The binder covers a strand edge and the adjoining sheet face of a PqqD family protein from Actinomycetes, and reaches onto a nearby helix. This surface mixes aliphatic side chains with arginines and aspartates.

Target sequence: MRVRRAPVLDEVVRGEEAVVLVQGQILRVSALAHSVRELTADWTDLGDLAVALAARHGEPEGDPVELLRAVVADLEAAGLVETESPSQP

Starting minibinder, 89 residues: MTQEQKEIVLIFARIMGAEDPSDVVPIATADELENNPEKAAKKPVEYLKNNYGKSKESVLKKVDELAKEYPDKSDLFDKFKKAVEEVYS

All structures and binding outcomes here are computational estimates, and none has been measured. Each mutant is made from, and compared with, the best design so far.

## Mutant 1

What does M1R/V9I/R14Q do to the starting design?

Result: It is predicted to weaken binding. Arg1 loses methionine's contact with target Leu21 and its backbone hydrogen bond to target Asp10. These losses may outweigh Gln14's new hydrogen bond to target Arg14, while Ile9 keeps valine's partners.

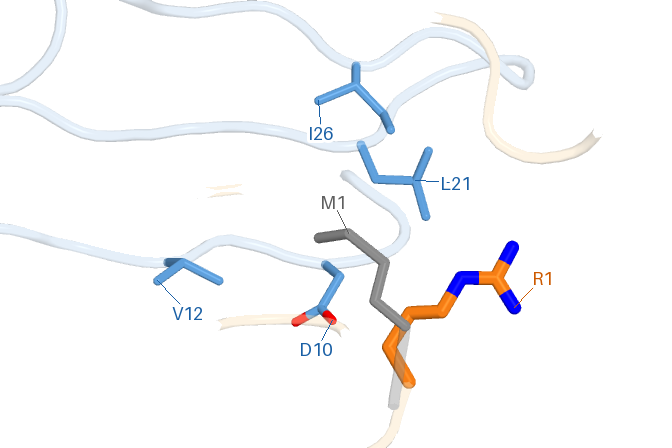
M1R, with the old side chain gray, the new one orange, and target Asp10, Val12, Leu21 and Ile26 blue. In every panel, a dashed line is a polar contact in that particular model; the text follows the consensus of the predictions, so the two can differ.

## Mutant 2

How does K6Y/A13G, in the first helix, fare?

Result: This mutant is expected to be a weaker binder. Tyr6 still meets target Val12 but cannot replace lysine's salt bridge to Asp10. Gly13, lacking alanine's methyl group, only grazes target Arg28.

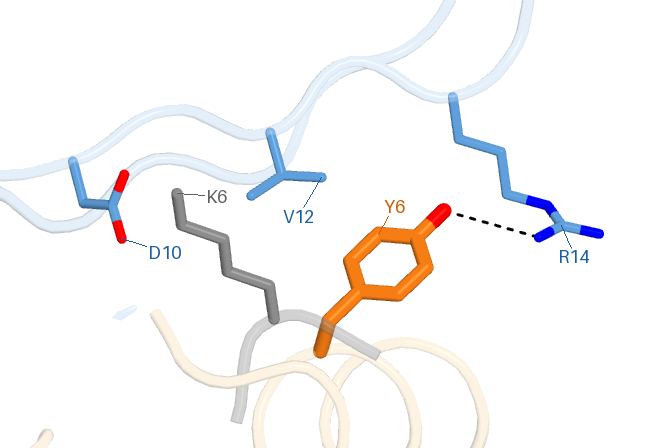
K6Y beside target Asp10, Val12 and Arg14.

## Mutant 3

What happens with V24H/P26Y in the binder's strand?

Result: The pair is predicted to weaken binding. Val24 and Pro26 both rest against target Leu27, so larger, more polar rings may fit poorly. The mutant cannot be placed reliably, leaving its contacts unknown.

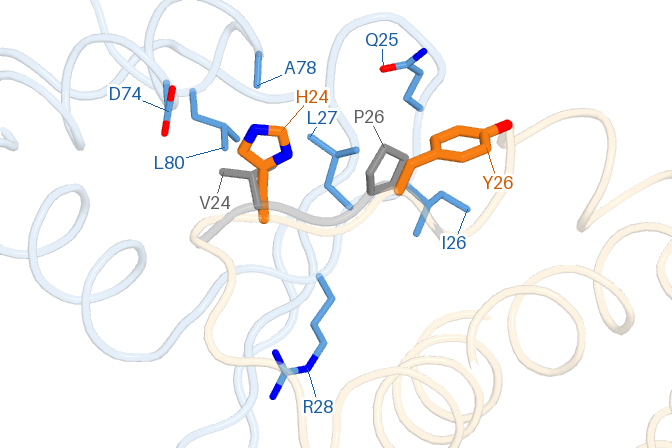
V24H/P26Y near target Ile26, Leu27, Arg28 and Leu80.

## Mutant 4

What about V25I/I27L/A30L, in the strand and second helix?

Result: The mutant is predicted to bind more tightly, and all three edits carry forward. Their backbone hydrogen bonds persist, while Ile25 adds packing against target Arg28, binder Leu27 against target Leu27 and Arg28, and Leu30 against target Leu21. Broader nonpolar coverage probably helps, though no single edit can be credited.

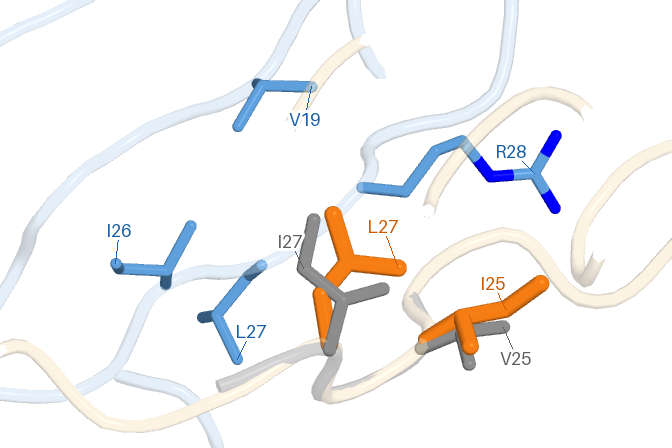
V25I/I27L with target Val19, Ile26, Leu27 and Arg28.

## Mutant 5

How does the strand respond to V24S/L27M?

Result: Binding is predicted to weaken. Small, polar Ser24 gives up valine's packing against target Leu27 and Leu80. Met27 keeps its backbone hydrogen bond but no longer packs against target Ile26 or Leu27, suggesting that strand pairing needs side-chain support.

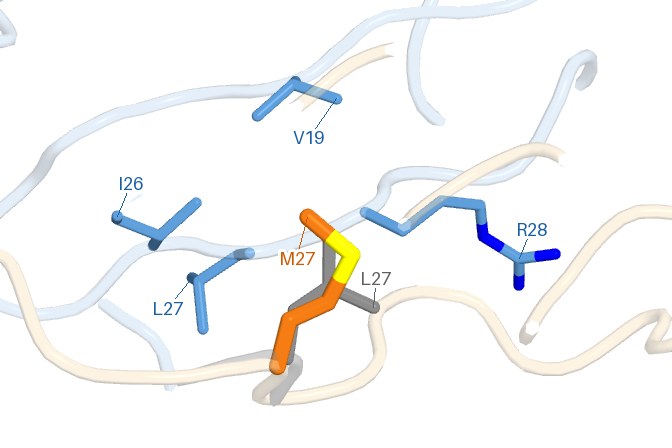
L27M among target Val19, Ile26, Leu27 and Arg28.

## Mutant 6

What comes of A13F/D23L, in the first helix and following loop?

Result: A weaker binder is expected. Phe13 reaches beyond target Arg28 to Arg14, Glu17 and Val19. Leu23 gains helix contacts but loses aspartate's side-chain hydrogen bond to target Ser30. That loss, or nonpolar bulk beside charged groups, may outweigh the added packing.

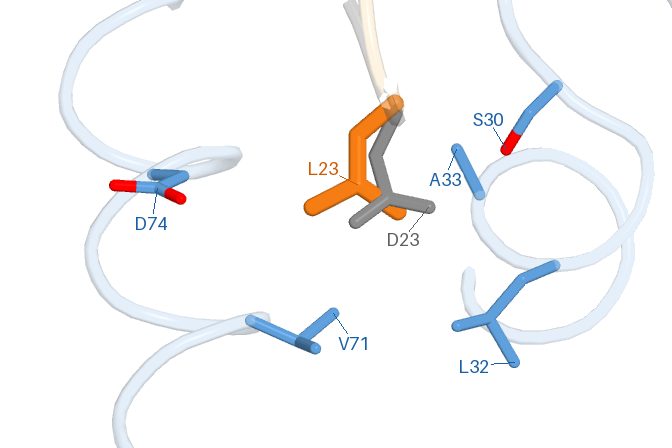
D23L near target Ser30, Leu32, Ala33, Val71 and Asp74.

## Mutant 7

What does M1A/K6Y do at the binder's amino end?

Result: It is predicted to weaken binding greatly. Ala1 loses methionine's hold on target Asp10, Leu21 and Ile26, and Tyr6 trades the Asp10 salt bridge for a hydrogen bond. Losing packing and charge pairing together plausibly explains the large drop.

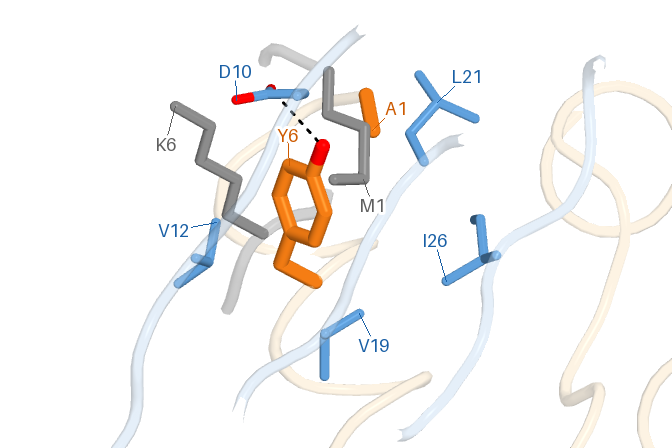
M1A/K6Y with target Asp10, Val12, Leu21 and Ile26.

## Mutant 8

How does the first helix take the polar edits L10Q/A13S?

Result: The mutant is predicted to bind more weakly. Gln10 keeps target Val12 but loses Arg14, and Ser13 only brushes target Arg28. The original nonpolar residues may better suit the hydrocarbon stems of these arginines.

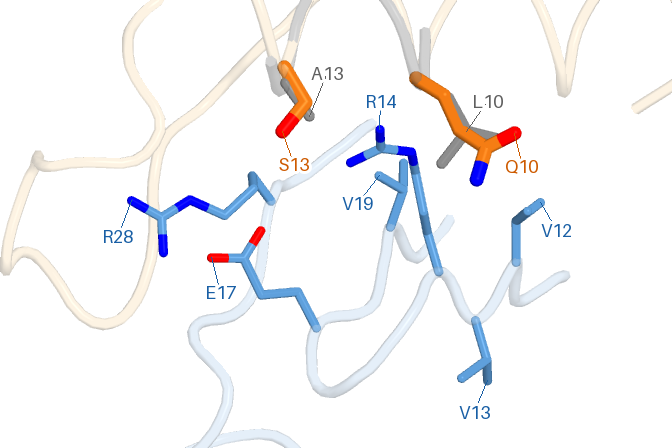
L10Q/A13S facing target Val12, Arg14, Val19 and Arg28.

## Mutant 9

What follows from M1Q/D23Y/L33F, spread across the interface?

Result: This is expected to be a much weaker binder. Met1 and Leu33 originally touch target Ile26, and Asp23 hydrogen-bonds to target Ser30. No dependable arrangement emerges for the mutant, so contacts cannot identify the cause.

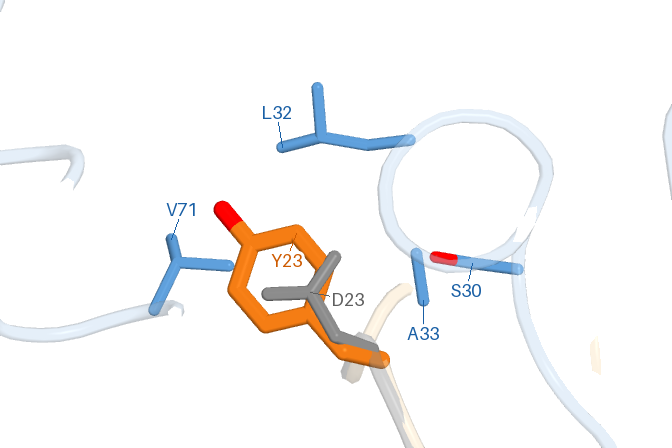
D23Y near target Ser30, Leu32, Ala33 and Val71.

## Mutant 10

How does L10I/V24F/T29N, in the first helix and strand, compare?

Result: It is predicted to bind more weakly. Ile10 keeps leucine's partners, and Asn29 remains peripheral. Phe24 exchanges target Leu80 for Val29, Asp74 and Ala78, while binder Asp23 loses its side-chain hydrogen bond to target Ser30. The ring may displace the adjoining loop.

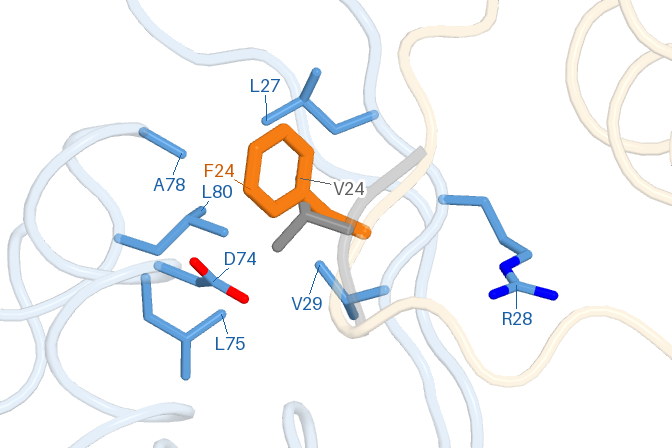
V24F among target Leu27, Val29, Asp74, Ala78 and Leu80.

## Mutant 11

What about V9A/D23P, in the first helix and following loop?

Result: The pair is predicted to strengthen binding and is kept. Pro23 retains the backbone hydrogen bond to target Ser30, loses the side-chain one, and rests against target Val71 and Asp74. Binder Gly17 gains a backbone hydrogen bond to target Arg28, and Val24 reaches target Leu75. Removing a negative charge near Asp74 and stiffening the loop may both help. Ala9 largely withdraws from target Val19 and Ile26, and its own effect is unknown.

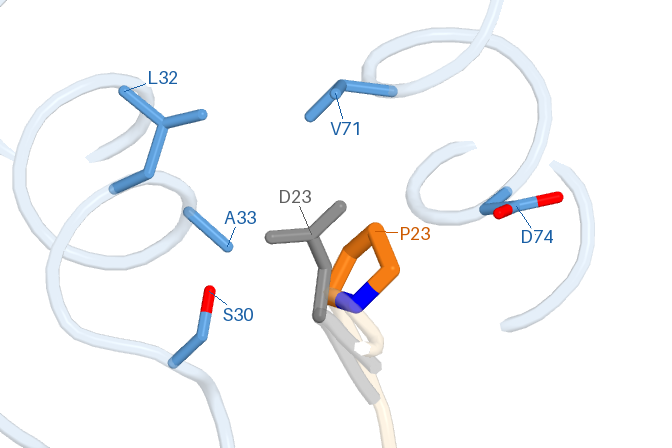
D23P beside target Ser30, Val71 and Asp74.

## Mutant 12

What does R14L/S58E, in the first and fourth helices, do?

Result: Binding is predicted to weaken sharply. Neither original residue steadily contacts the target, and of the replacements only Leu14 grazes it. Binder Gly17 loses its hydrogen bond to target Arg28 as binder Tyr70 gains one to target Arg14. These shifts do not explain so large a drop.

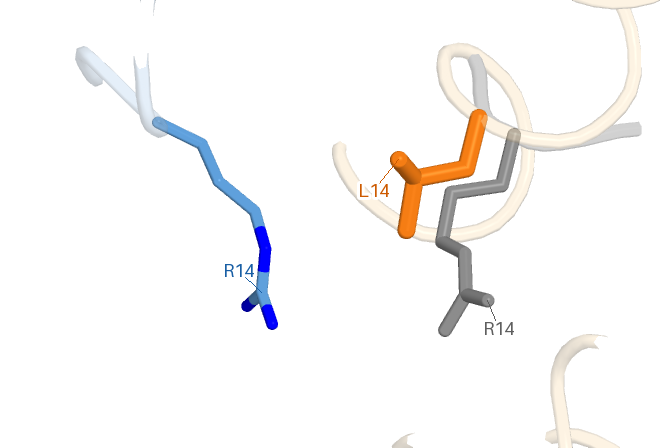
The binder's R14L edit beside target Arg14.

## Mutant 13

And R14L/P44A, whose second edit lies in the third helix?

Result: Predicted binding is essentially unchanged, and neither edit is kept. Leu14 now leans on target Arg14, while position 44 stays off the interface. This points toward S58E as the previous mutant's problem, without isolating it.

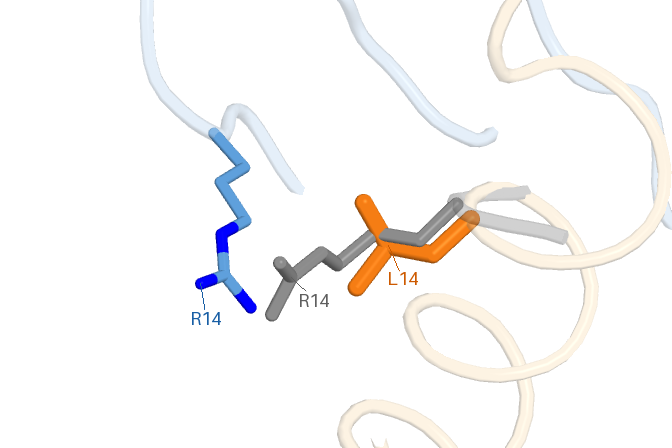
R14L on the binder, with target Arg14.

## Mutant 14

How does S22N/L30Q, flanking the strand, fare?

Result: It is expected to be a weaker binder. Asn22 keeps the backbone hydrogen bond to target Arg28, and Gln30 still meets target Leu21 and Gly24. The contacts offer no clear explanation, although an amide may suit Leu21 less well than leucine does.

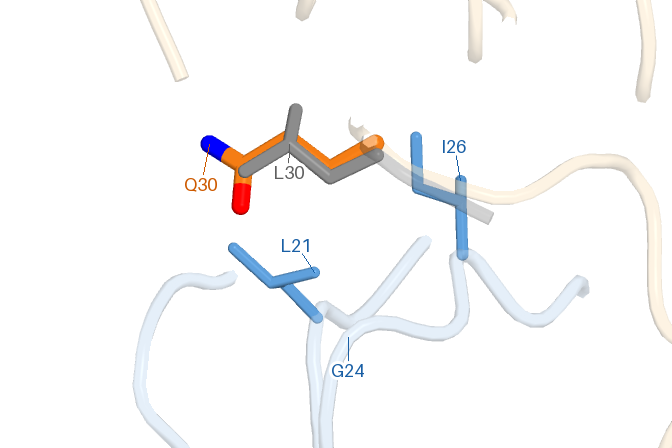
L30Q near target Leu21, Gly24 and Ile26.

## Mutant 15

What happens with L10Y/V24T, in the first helix and strand?

Result: The mutant is predicted to bind far more weakly. Tyr10 loses target Val12, and Thr24 loses valine's close packing with target Leu27, Leu75, Ala78 and Leu80. Threonine resembles valine in shape, so its hydroxyl is probably unwelcome in this nonpolar patch.

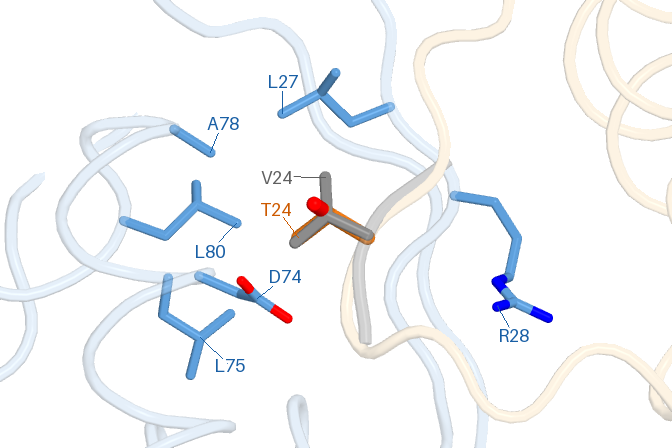
V24T facing target Leu27, Leu75, Ala78 and Leu80.

## Mutant 16

What does K6N/L10Y do within the first helix?

Result: It is predicted to weaken binding. Neutral Asn6 cannot form the salt bridge to target Asp10, and Tyr10 again loses target Val12. The milder decline suggests that V24T contributes to the previous mutant's larger one.

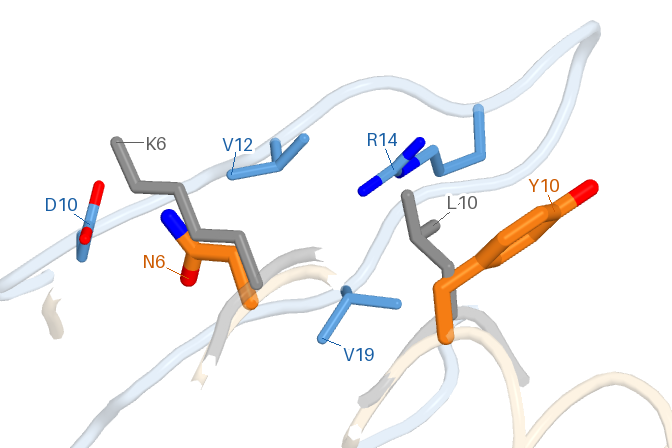
K6N/L10Y with target Asp10, Val12, Arg14 and Val19.

## Mutant 17

How does L48M/N51K, in the third helix, compare?

Result: This mutant is expected to be a stronger binder and becomes the best design so far. Neither position steadily touches the target before or after, and binder Val24 loses contact with target Leu80. The contacts leave the gain unexplained; an indirect effect on the fold is possible.

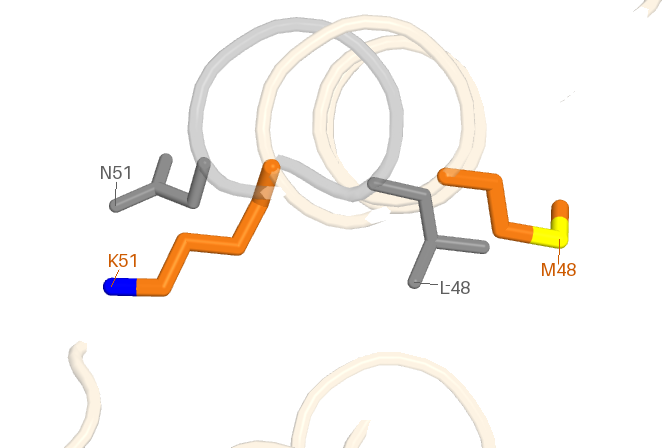
L48M/N51K, with no target residue close enough to draw.

## Mutant 18

What comes of P23Y/P26M, replacing prolines in the loop and strand?

Result: The pair is predicted to weaken binding greatly. Pro23 originally contacts target Val71 and Asp74, and Pro26 touches target Leu27. The mutant's placement is uncertain, so crowding and lost backbone rigidity are only possible explanations.

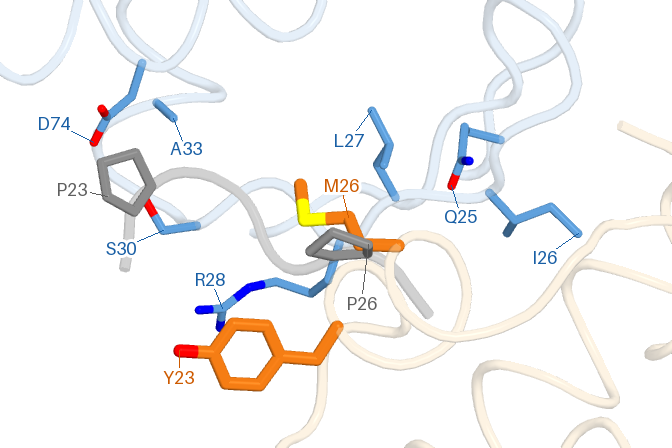
P23Y/P26M laid onto the earlier design's pose, near target Leu27, Ser30 and Asp74.

## The overall best design

Mutant 17 is the best overall, carrying V9A/D23P/V25I/I27L/A30L/L48M/N51K. It is predicted to bind far more tightly than the starting design, through a confidently modelled interface.

Final sequence: MTQEQKEIALIFARIMGAEDPSPVIPLATLDELENNPEKAAKKPVEYMKNKYGKSKESVLKKVDELAKEYPDKSDLFDKFKKAVEEVYS

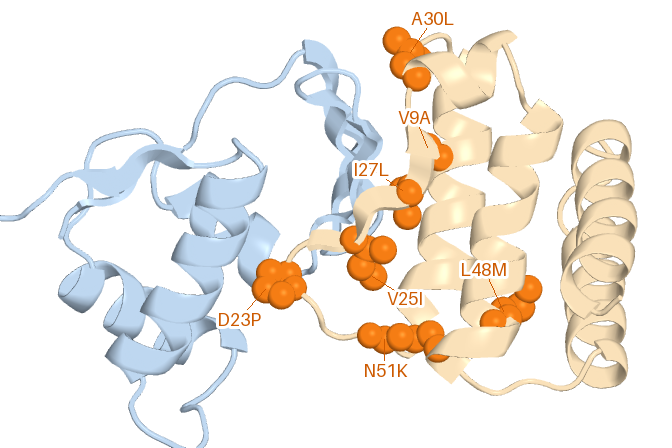
The final complex, with the target pale blue, the binder pale orange and side chains changed from the start as orange spheres.

Because the edits come in groups, preferences at single positions are inferences. The predictions favor a binder whose backbone pairs with target Gly24, Ile26, Arg28 and Ser30, supported by aliphatic side chains. On the binder, that means compact Val24 against target Leu27, Leu75 and Ala78, with Ile25, Leu27 and Leu30 covering the sheet. Uncharged Pro23 suits the spot beside target Asp74. Toward the amino end, the predictions favor long, nonpolar Met1 over target Leu21, positive Lys6 opposite target Asp10, Leu10 spanning target Val12 and Arg14, and small Ala13 against target Arg28.

They disfavor removing the Lys6 charge, placing polar side chains at binder positions 1, 10, 24 or 30, and putting aromatic rings at positions 10, 13, 23 or 24.